The target is a ribbon-helix-helix protein, CopG domain-containing, from unclassified Candidatus Micrarchaeota.

Target sequence: MVCLRLPEEIQRELKLESKQADQDRSALIRELLTSGLKARRLERALALYAQTRISLGRAAEKAGISLWEAIAEAQKRGLPSHYSAADLDEDIATAEK

Starting nanobody, numbered sequentially along the chain: QVQLVESGGGLVQAGGSLRLSCTASGYDFSELLMAWYRQAPGKERELVAAIPPNNIIIYADSVKGRFTISRDNTKNTVSLQMDSLKPEDTAVYYCNAVLELKDTGGVRRFWGQGTQVTVSS

Computed backbone of the complex, before any changes:
Amino acid sequence: MVCLRLPEEIQRELKLESKQADQDRSALIRELLTSGLKARRLERALALYAQTRISLGRAAEKAGISLWEAIAEAQKRGLPSHYSAADLDEDIATAEK
Amino acid sequence: QVQLVESGGGLVQAGGSLRLSCTASGYDFSELLMAWYRQAPGKERELVAAIPPNNIIIYADSVKGRFTISRDNTKNTVSLQMDSLKPEDTAVYYCNAVLELKDTGGVRRFWGQGTQVTVSS
């Protein structure tokens, strides 16, 4: 069991969001935390890819997303420095193993 | 086993247009990344354009603004519209399908036999 104190503004936002979604407040908080932790895993995995420490396929696995989603994120973020057709060809070739 | 059949190649004058088509069978087309590669004589095969299942399209810099890749999941077809063609675009063009192996994070590739595109000056 984990207990924490939230700022009043955050509590107000959670109450509003809970009403709009017709959702239990505890369930909403769990969902938001799960999403936030997933986003952090993605950020760390893509950082390793950008540093050429892991392949894009491995980054996708670590982040819990498909290879196609990882390619989209790399392109969107301009990774490793500018995601090009050559980068795609190399990442696909590496994943072919 | 994915089977790929290309069509649409031919001879065209510089500045002209061609549309390549590739039909896939033997797997759920909507799950495949579809791509066009080309290989000119004496050169290595290079990626021209790719369209993954999530439709985040990637083009080689040399063809941006001139070529357009598209897919029709109801007809299991990927197309490459090639406008403002140059002699440098002369090559054999290959359709390529890429399947993600969800268990391992790897992929499997399938290739068509290729179609010749020749651009005269």

All structures and outcomes here are computed, so every effect on binding is a prediction rather than a measurement.

Round 1 pairs Ala50Ile in CDR2 with Val98Ile in CDR3, and together they are predicted to be neutral. The binder's Ala50 only grazes target Leu88, while its Val98 rests against target Trp68 and Ile92. Both mutations add hydrophobic bulk, but the variant cannot be placed reliably on the target, so its contacts are unknown. The starting design remains the current lead.

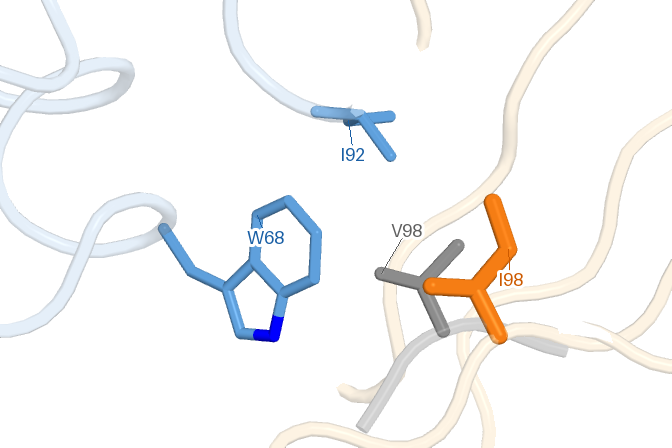
Val98Ile beside target Trp68 and Ile92, with the old side chain in gray, the new one in orange and target residues in blue. Dashes in these pictures mark polar contacts in a single prediction; some don't hold up in repeat predictions, and the text doesn't count them.

Round 2 makes Ile57Thr in CDR2, and predicted affinity increases. Ile57 hydrogen-bonds to target Gln75 through its backbone, whereas Thr57 has no consistent contact. Nearby, binder Ile56 picks up target Ile71 and binder Ile58 loses Gln75. These shifts do not clearly explain the gain, though a small polar residue may suit a position whose side chain does no packing on the target. Thr57 is carried forward.

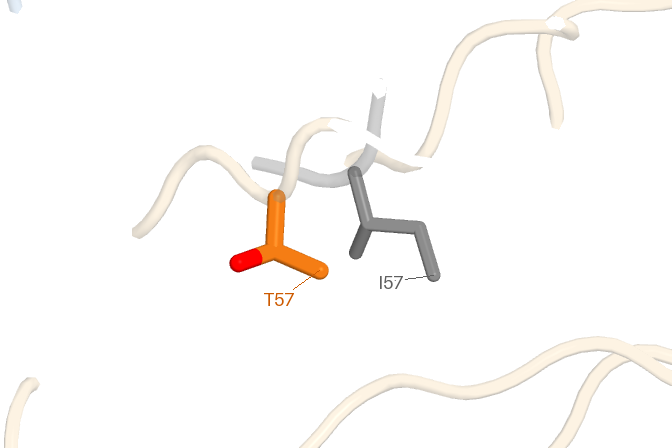
Ile57Thr, with no target residue near enough to be drawn.

In round 3, the CDR3 mutations Gly105Glu and Gly106Arg leave predicted affinity essentially unchanged. Both glycines merely brush target Ala95. Arg106 forms a hydrogen bond to the backbone of target Lys97, but Glu105 brings its negative charge close to that of target Glu61. Attraction and repulsion may cancel, and neither mutation is kept.

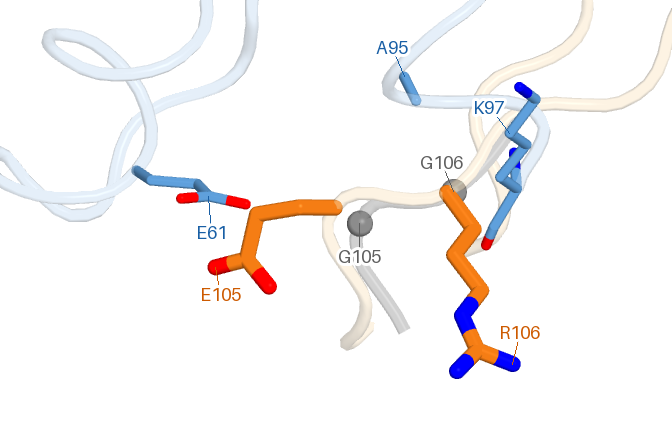
Gly106Arg and Gly105Glu with target Glu61, Ala95 and Lys97.

Round 4 combines Gly105Asn and Arg109Gln, both in CDR3, and the modelled interface improves. Asn105 lies against target Glu61, without the charge conflict that glutamate introduced. Arg109 forms salt bridges with target Asp89 and Glu96; Gln109 gives these up, but still packs against target Ile92 and Glu96 and hydrogen-bonds to the latter. The salt bridges thus seem dispensable, perhaps because exposed ion pairs compete with water. The credit cannot be divided, and both mutations enter the current lead.

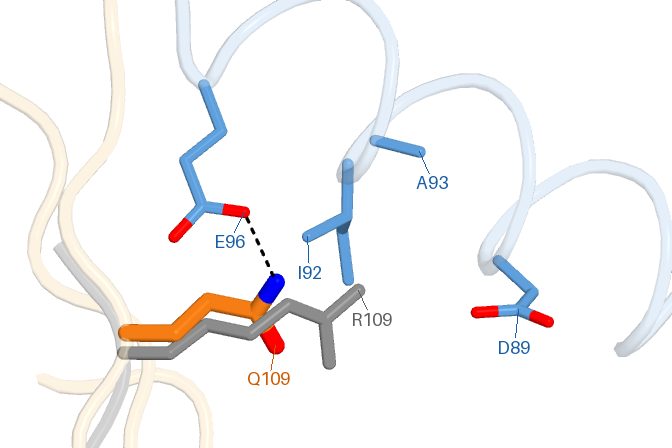
Arg109Gln with target Asp89, Ile92, Ala93 and Glu96.

Round 5 tests Leu33Ile in CDR1, which is predicted to be strongly deleterious. In the current lead, Leu33 touches target Trp68 and Leu88, while the variant yields no trustworthy binding arrangement. Isoleucine is the same size as leucine but branches closer to the backbone, so with these neighbors it may fill the space less well. Leu33 stays.

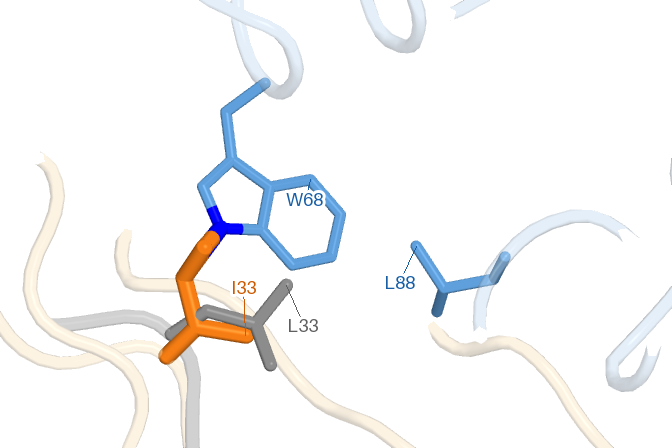
Leu33Ile next to target Trp68 and Leu88.

Round 6 brings Pro52Phe and Asn54Asp in CDR2 together with Gly106Asp in CDR3, and predicted affinity decreases. Where Pro52 hardly reaches target Trp68, Phe52 spreads over target Trp68, Ile71 and Leu88. However, Asp54 loses the hydrogen bond that Asn54 makes to the Trp68 backbone and only skims target Ala72. Asp106 sits loosely by target Ala95 and Lys97, and binder Leu33 trades target Leu88 for Ile92. The extra packing does not carry this combination, and the current lead is unchanged.

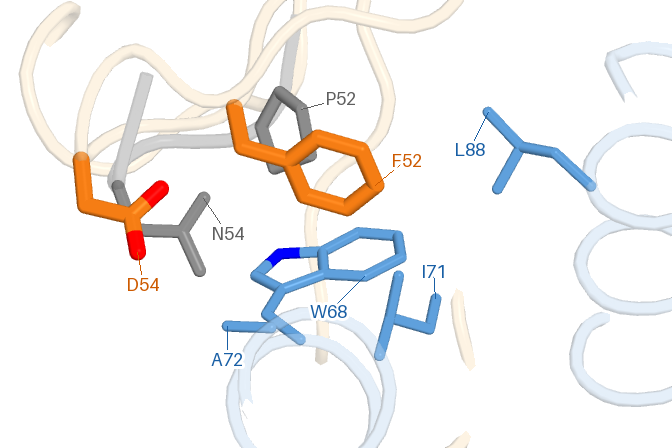
Pro52Phe and Asn54Asp with target Trp68, Ile71, Ala72 and Leu88.

With Leu33Ile, Pro52Phe and Asn54Asp in round 7, the modelled interface improves. Phe52 covers target Trp68, Ile71, Ala72 and Leu88, a hydrophobic helical surface well suited to an aromatic ring. Ile33 keeps Trp68 but leaves Leu88, and Asp54 again only skims Ala72. Elsewhere, binder Ile56 gains target Lys76, binder Ile58 regains target Gln75, and binder Val107 reaches Trp68. Binder Pro53 and Val98 lose Trp68, and binder Glu100 stops packing on target Ser66.

Leu33Ile was deleterious alone, so its effect depends on context: plausibly, Phe52 now covers Leu88 in its place. This variant also lacks the Asp106 of round 6, so no single mutation can be credited. All three join the current lead.

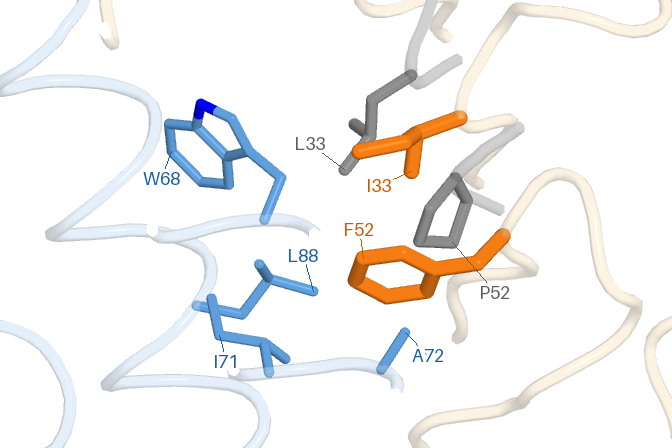
Pro52Phe and Leu33Ile with target Trp68, Ile71, Ala72 and Leu88.

Round 8 introduces Ile33Val and Gly106Asp, and predicted affinity decreases sharply. Valine, one carbon shorter than isoleucine, retains only a faint contact with target Trp68, and Asp106 finds no stable partner. Binder Val107 loses its backbone hydrogen bond to target Ala95, while binder Phe52 and Ile58 slip off target Ala72 and Gln75, respectively. Either mutation could be responsible, and both are dropped.

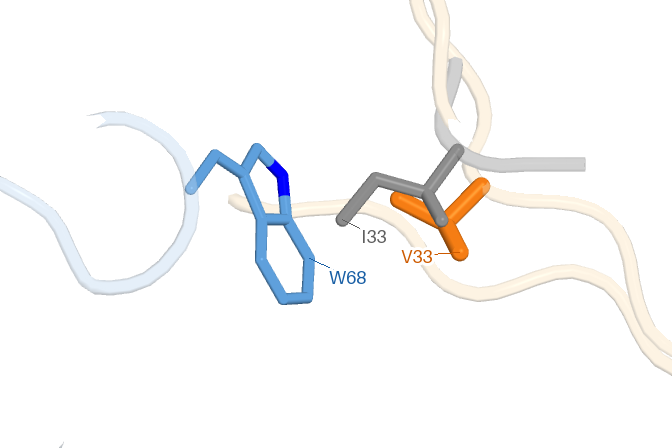
Ile33Val beside target Trp68.

In round 9, Gly106Arg and Val107Ala in CDR3 make the modelled interface deteriorate markedly. Val107 packs against target Trp68, Ala95 and Glu96, and pairs its backbone with those of target Ala95 and Lys97. Ala107 keeps only the Ala95 interactions. Arg106 again bonds to the Lys97 backbone and binder Glu100 gains a hydrogen bond to Trp68, but CDR2 loses packing on target Ala72, Gln75 and Lys76. Since Arg106 was part of a neutral pair earlier, the shortened side chain at 107 is the likelier cause, though it is not isolated. Neither mutation is retained.

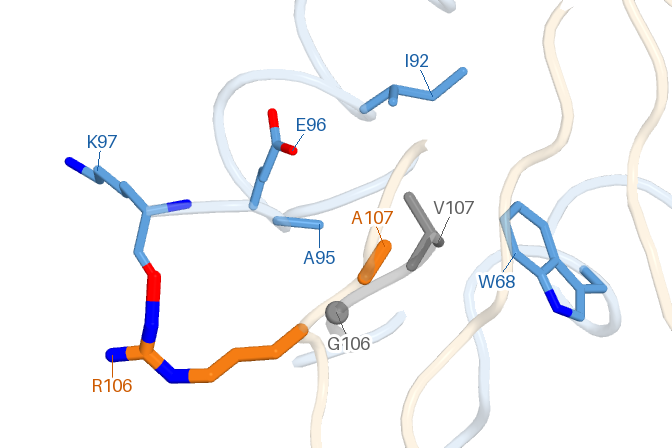
Val107Ala and Gly106Arg with target Trp68, Ile92, Ala95, Glu96 and Lys97.

Round 10 tests Gly106Asp alone, and it is predicted to be strongly deleterious. Asp106 settles against target Lys97, and the backbone of binder Gln109 gains a hydrogen bond to target Glu96. Yet binder Val107 stops packing on Glu96, and binder Phe52 and Ile58 again leave target Ala72 and Gln75. Replacing flexible glycine may strain the loop in this background. The current lead keeps Gly106, and the result shows that round 8's loss need not have come from Val33.

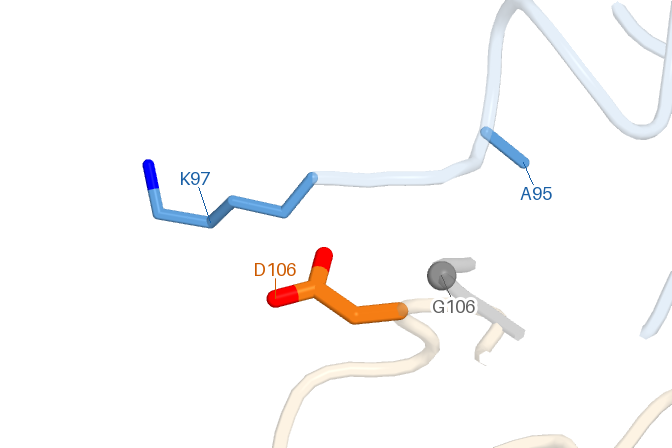
Gly106Asp near target Ala95 and Lys97.

Round 11 makes Phe52Asp in CDR2 and Val98Tyr in CDR3, and predicted affinity decreases greatly. No dependable complex emerges, so the explanation rests on the old contacts. Aspartate would put a charge where Phe52 covers target Trp68, Ile71, Ala72 and Leu88, and tyrosine may be too large for the place Val98 occupies against target Ile92. Both are discarded.

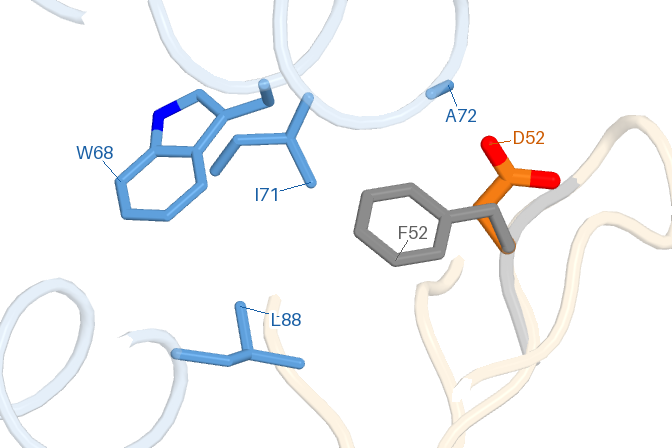
Phe52Asp, overlaid on the earlier design's pose, with target Trp68, Ile71, Ala72 and Leu88.

Round 12 changes CDR2 with Phe52Leu, Ile56Pro and Thr57Ser, and the modelled interface deteriorates substantially. Leu52 still meets target Trp68, Ile71 and Ala72, but falls short of Leu88. Pro56 keeps Ala72 while giving up Ile56's packing on target Gln75 and Lys76. Ser57 makes a backbone hydrogen bond to Gln75, which Thr57 only grazes here, and binder Val107 loses its bond to target Lys97. Reduced hydrophobic coverage is a reasonable explanation, although the mutations are not separated. None is kept.

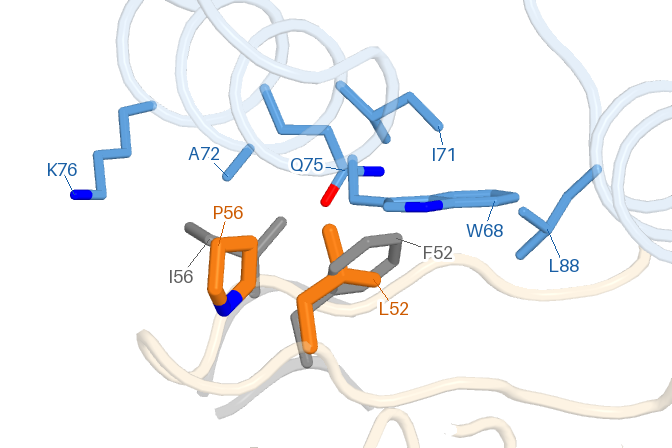
Phe52Leu and Ile56Pro with target Trp68, Ile71, Ala72, Gln75, Lys76 and Leu88.

Round 13 tries Asp54Val and Ile56Met in CDR2, a pair predicted to be highly deleterious. Position 54 stays marginal, brushing target Gln75 instead of Ala72. Met56 packs on target Ile71 and Gln75 but abandons Ala72 and Lys76. Binder Phe52 also loses Ala72, binder Ile58 loses Gln75, and binder Val107 loses its backbone bond to target Lys97. Compact, branched isoleucine may seat the loop on this helix better than flexible methionine does. The current lead stands.

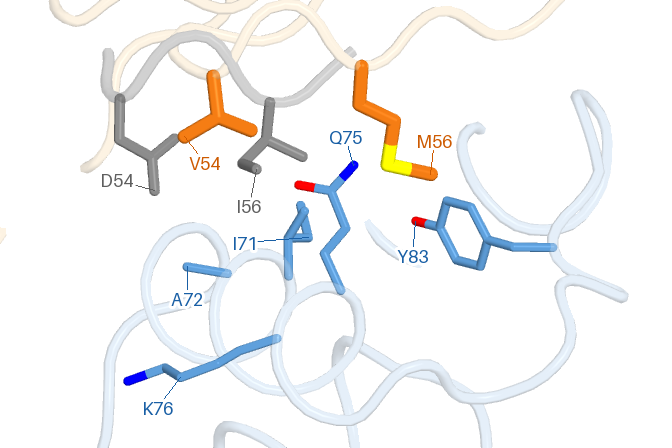
Ile56Met and Asp54Val with target Ile71, Ala72, Gln75, Lys76 and Tyr83.

In round 14, Glu100Pro and Gly106Asp are combined in CDR3, and predicted affinity increases. Pro100 gives up Glu100's hydrogen bond to target Ser66 but continues to pack on target Trp68, whose aromatic face suits a proline ring. Asp106 lies against target Lys97, and binder Asn105 gains packing on target Leu67. This variant differs from that of round 10 only by Pro100, so proline is what reverses the outcome, perhaps by holding the loop in a shape that accommodates aspartate. Whether Asp106 itself helps is unknown. Both are carried forward.

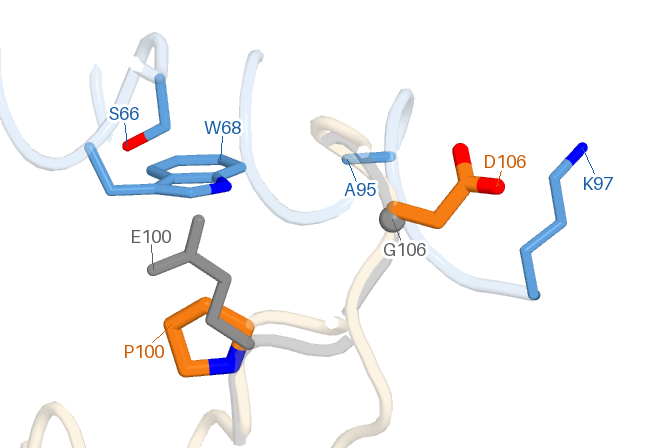
Glu100Pro and Gly106Asp with target Ser66, Trp68, Ala95 and Lys97.

Round 15 makes Pro100Gly, and the modelled interface deteriorates severely. Glycine has no side chain to lay on target Trp68 and makes no lasting contact. Binder Asp54, Ile58 and Leu101 gain packing on target Trp68, Leu88 and Leu67, respectively, but CDR2 loses packing on target Ala72, Gln75 and Lys76. Lost ring packing and a looser backbone could both contribute. Pro100 stays.

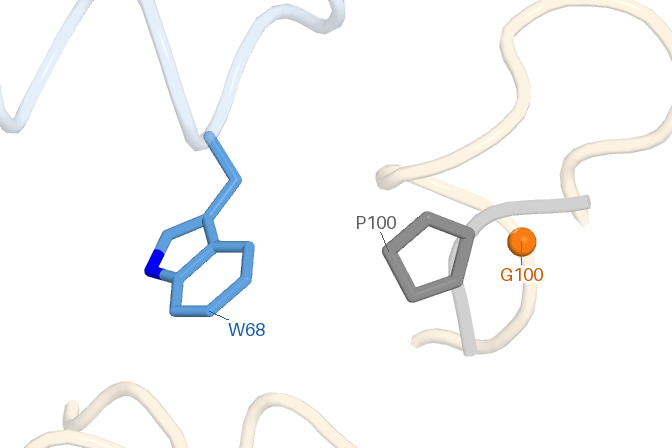
Pro100Gly beside target Trp68.

Round 16 tests Phe52Tyr in CDR2, and predicted affinity decreases steeply. The variant has no reliable placement on the target. Its only addition is a hydroxyl on the ring that nestles among target Trp68, Ile71, Ala72 and Leu88, which suggests that this site lacks either room or a hydrogen-bonding partner for it. Phe52 is retained.

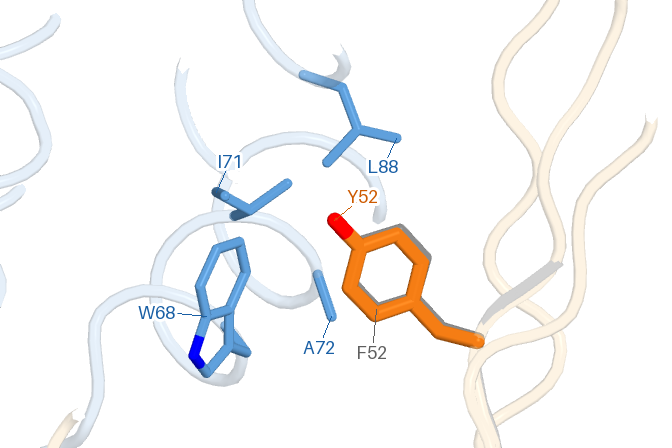
Phe52Tyr, superimposed on the earlier design's pose, with target Trp68, Ile71, Ala72 and Leu88.

The best design overall comes from round 14 and carries Leu33Ile, Pro52Phe, Asn54Asp, Ile57Thr, Glu100Pro, Gly105Asn, Gly106Asp and Arg109Gln. It is predicted to be far better than the starting nanobody, with moderate confidence in its modelled interface.

Final sequence: QVQLVESGGGLVQAGGSLRLSCTASGYDFSELIMAWYRQAPGKERELVAAIFPDNITIYADSVKGRFTISRDNTKNTVSLQMDSLKPEDTAVYYCNAVLPLKDTNDVRQFWGQGTQVTVSS

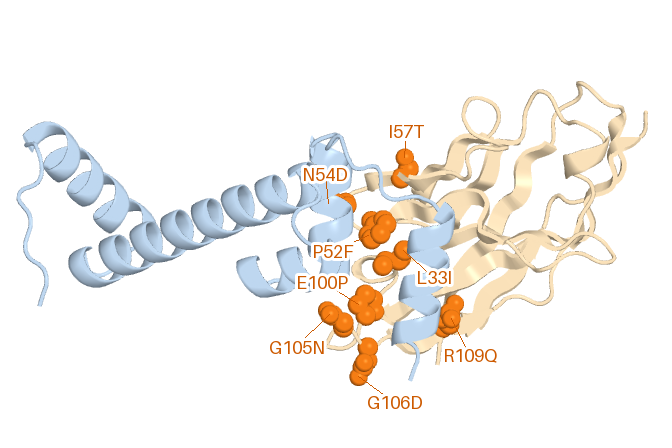
The whole final complex, with the target in pale blue, the binder in pale orange and side chains that differ from the start as orange spheres.

The predictions favor a binder that surrounds target Trp68 with closely fitting nonpolar side chains: isoleucine at binder position 33, phenylalanine at 52, proline at 100 and valine at 107. Phe52 extends over target Ile71, Ala72 and Leu88, while binder Ile56 and Ile58 cover the surface around target Gln75 and binder Val98 meets target Ile92. Framework Tyr37 and Leu47, never varied, contact target Asp89, with Leu47 also covering target Ala85 and Leu88.

At the edges, the models favor backbone pairing of binder Val107 with target Ala95 and Lys97, and uncharged polar residues: Thr57, Asn105 bonding to target Leu67 and Trp68, and Gln109 bonding to target Glu96.

The clearest things to avoid are tyrosine at binder position 52, glycine at 100, Ile33 without the accompanying CDR2 mutations, and Asp106 without Pro100. Smaller side chains at 33, 52 or 107, a charge at 52, and replacements for Ile56 also look unfavorable, though they were tested only in combination.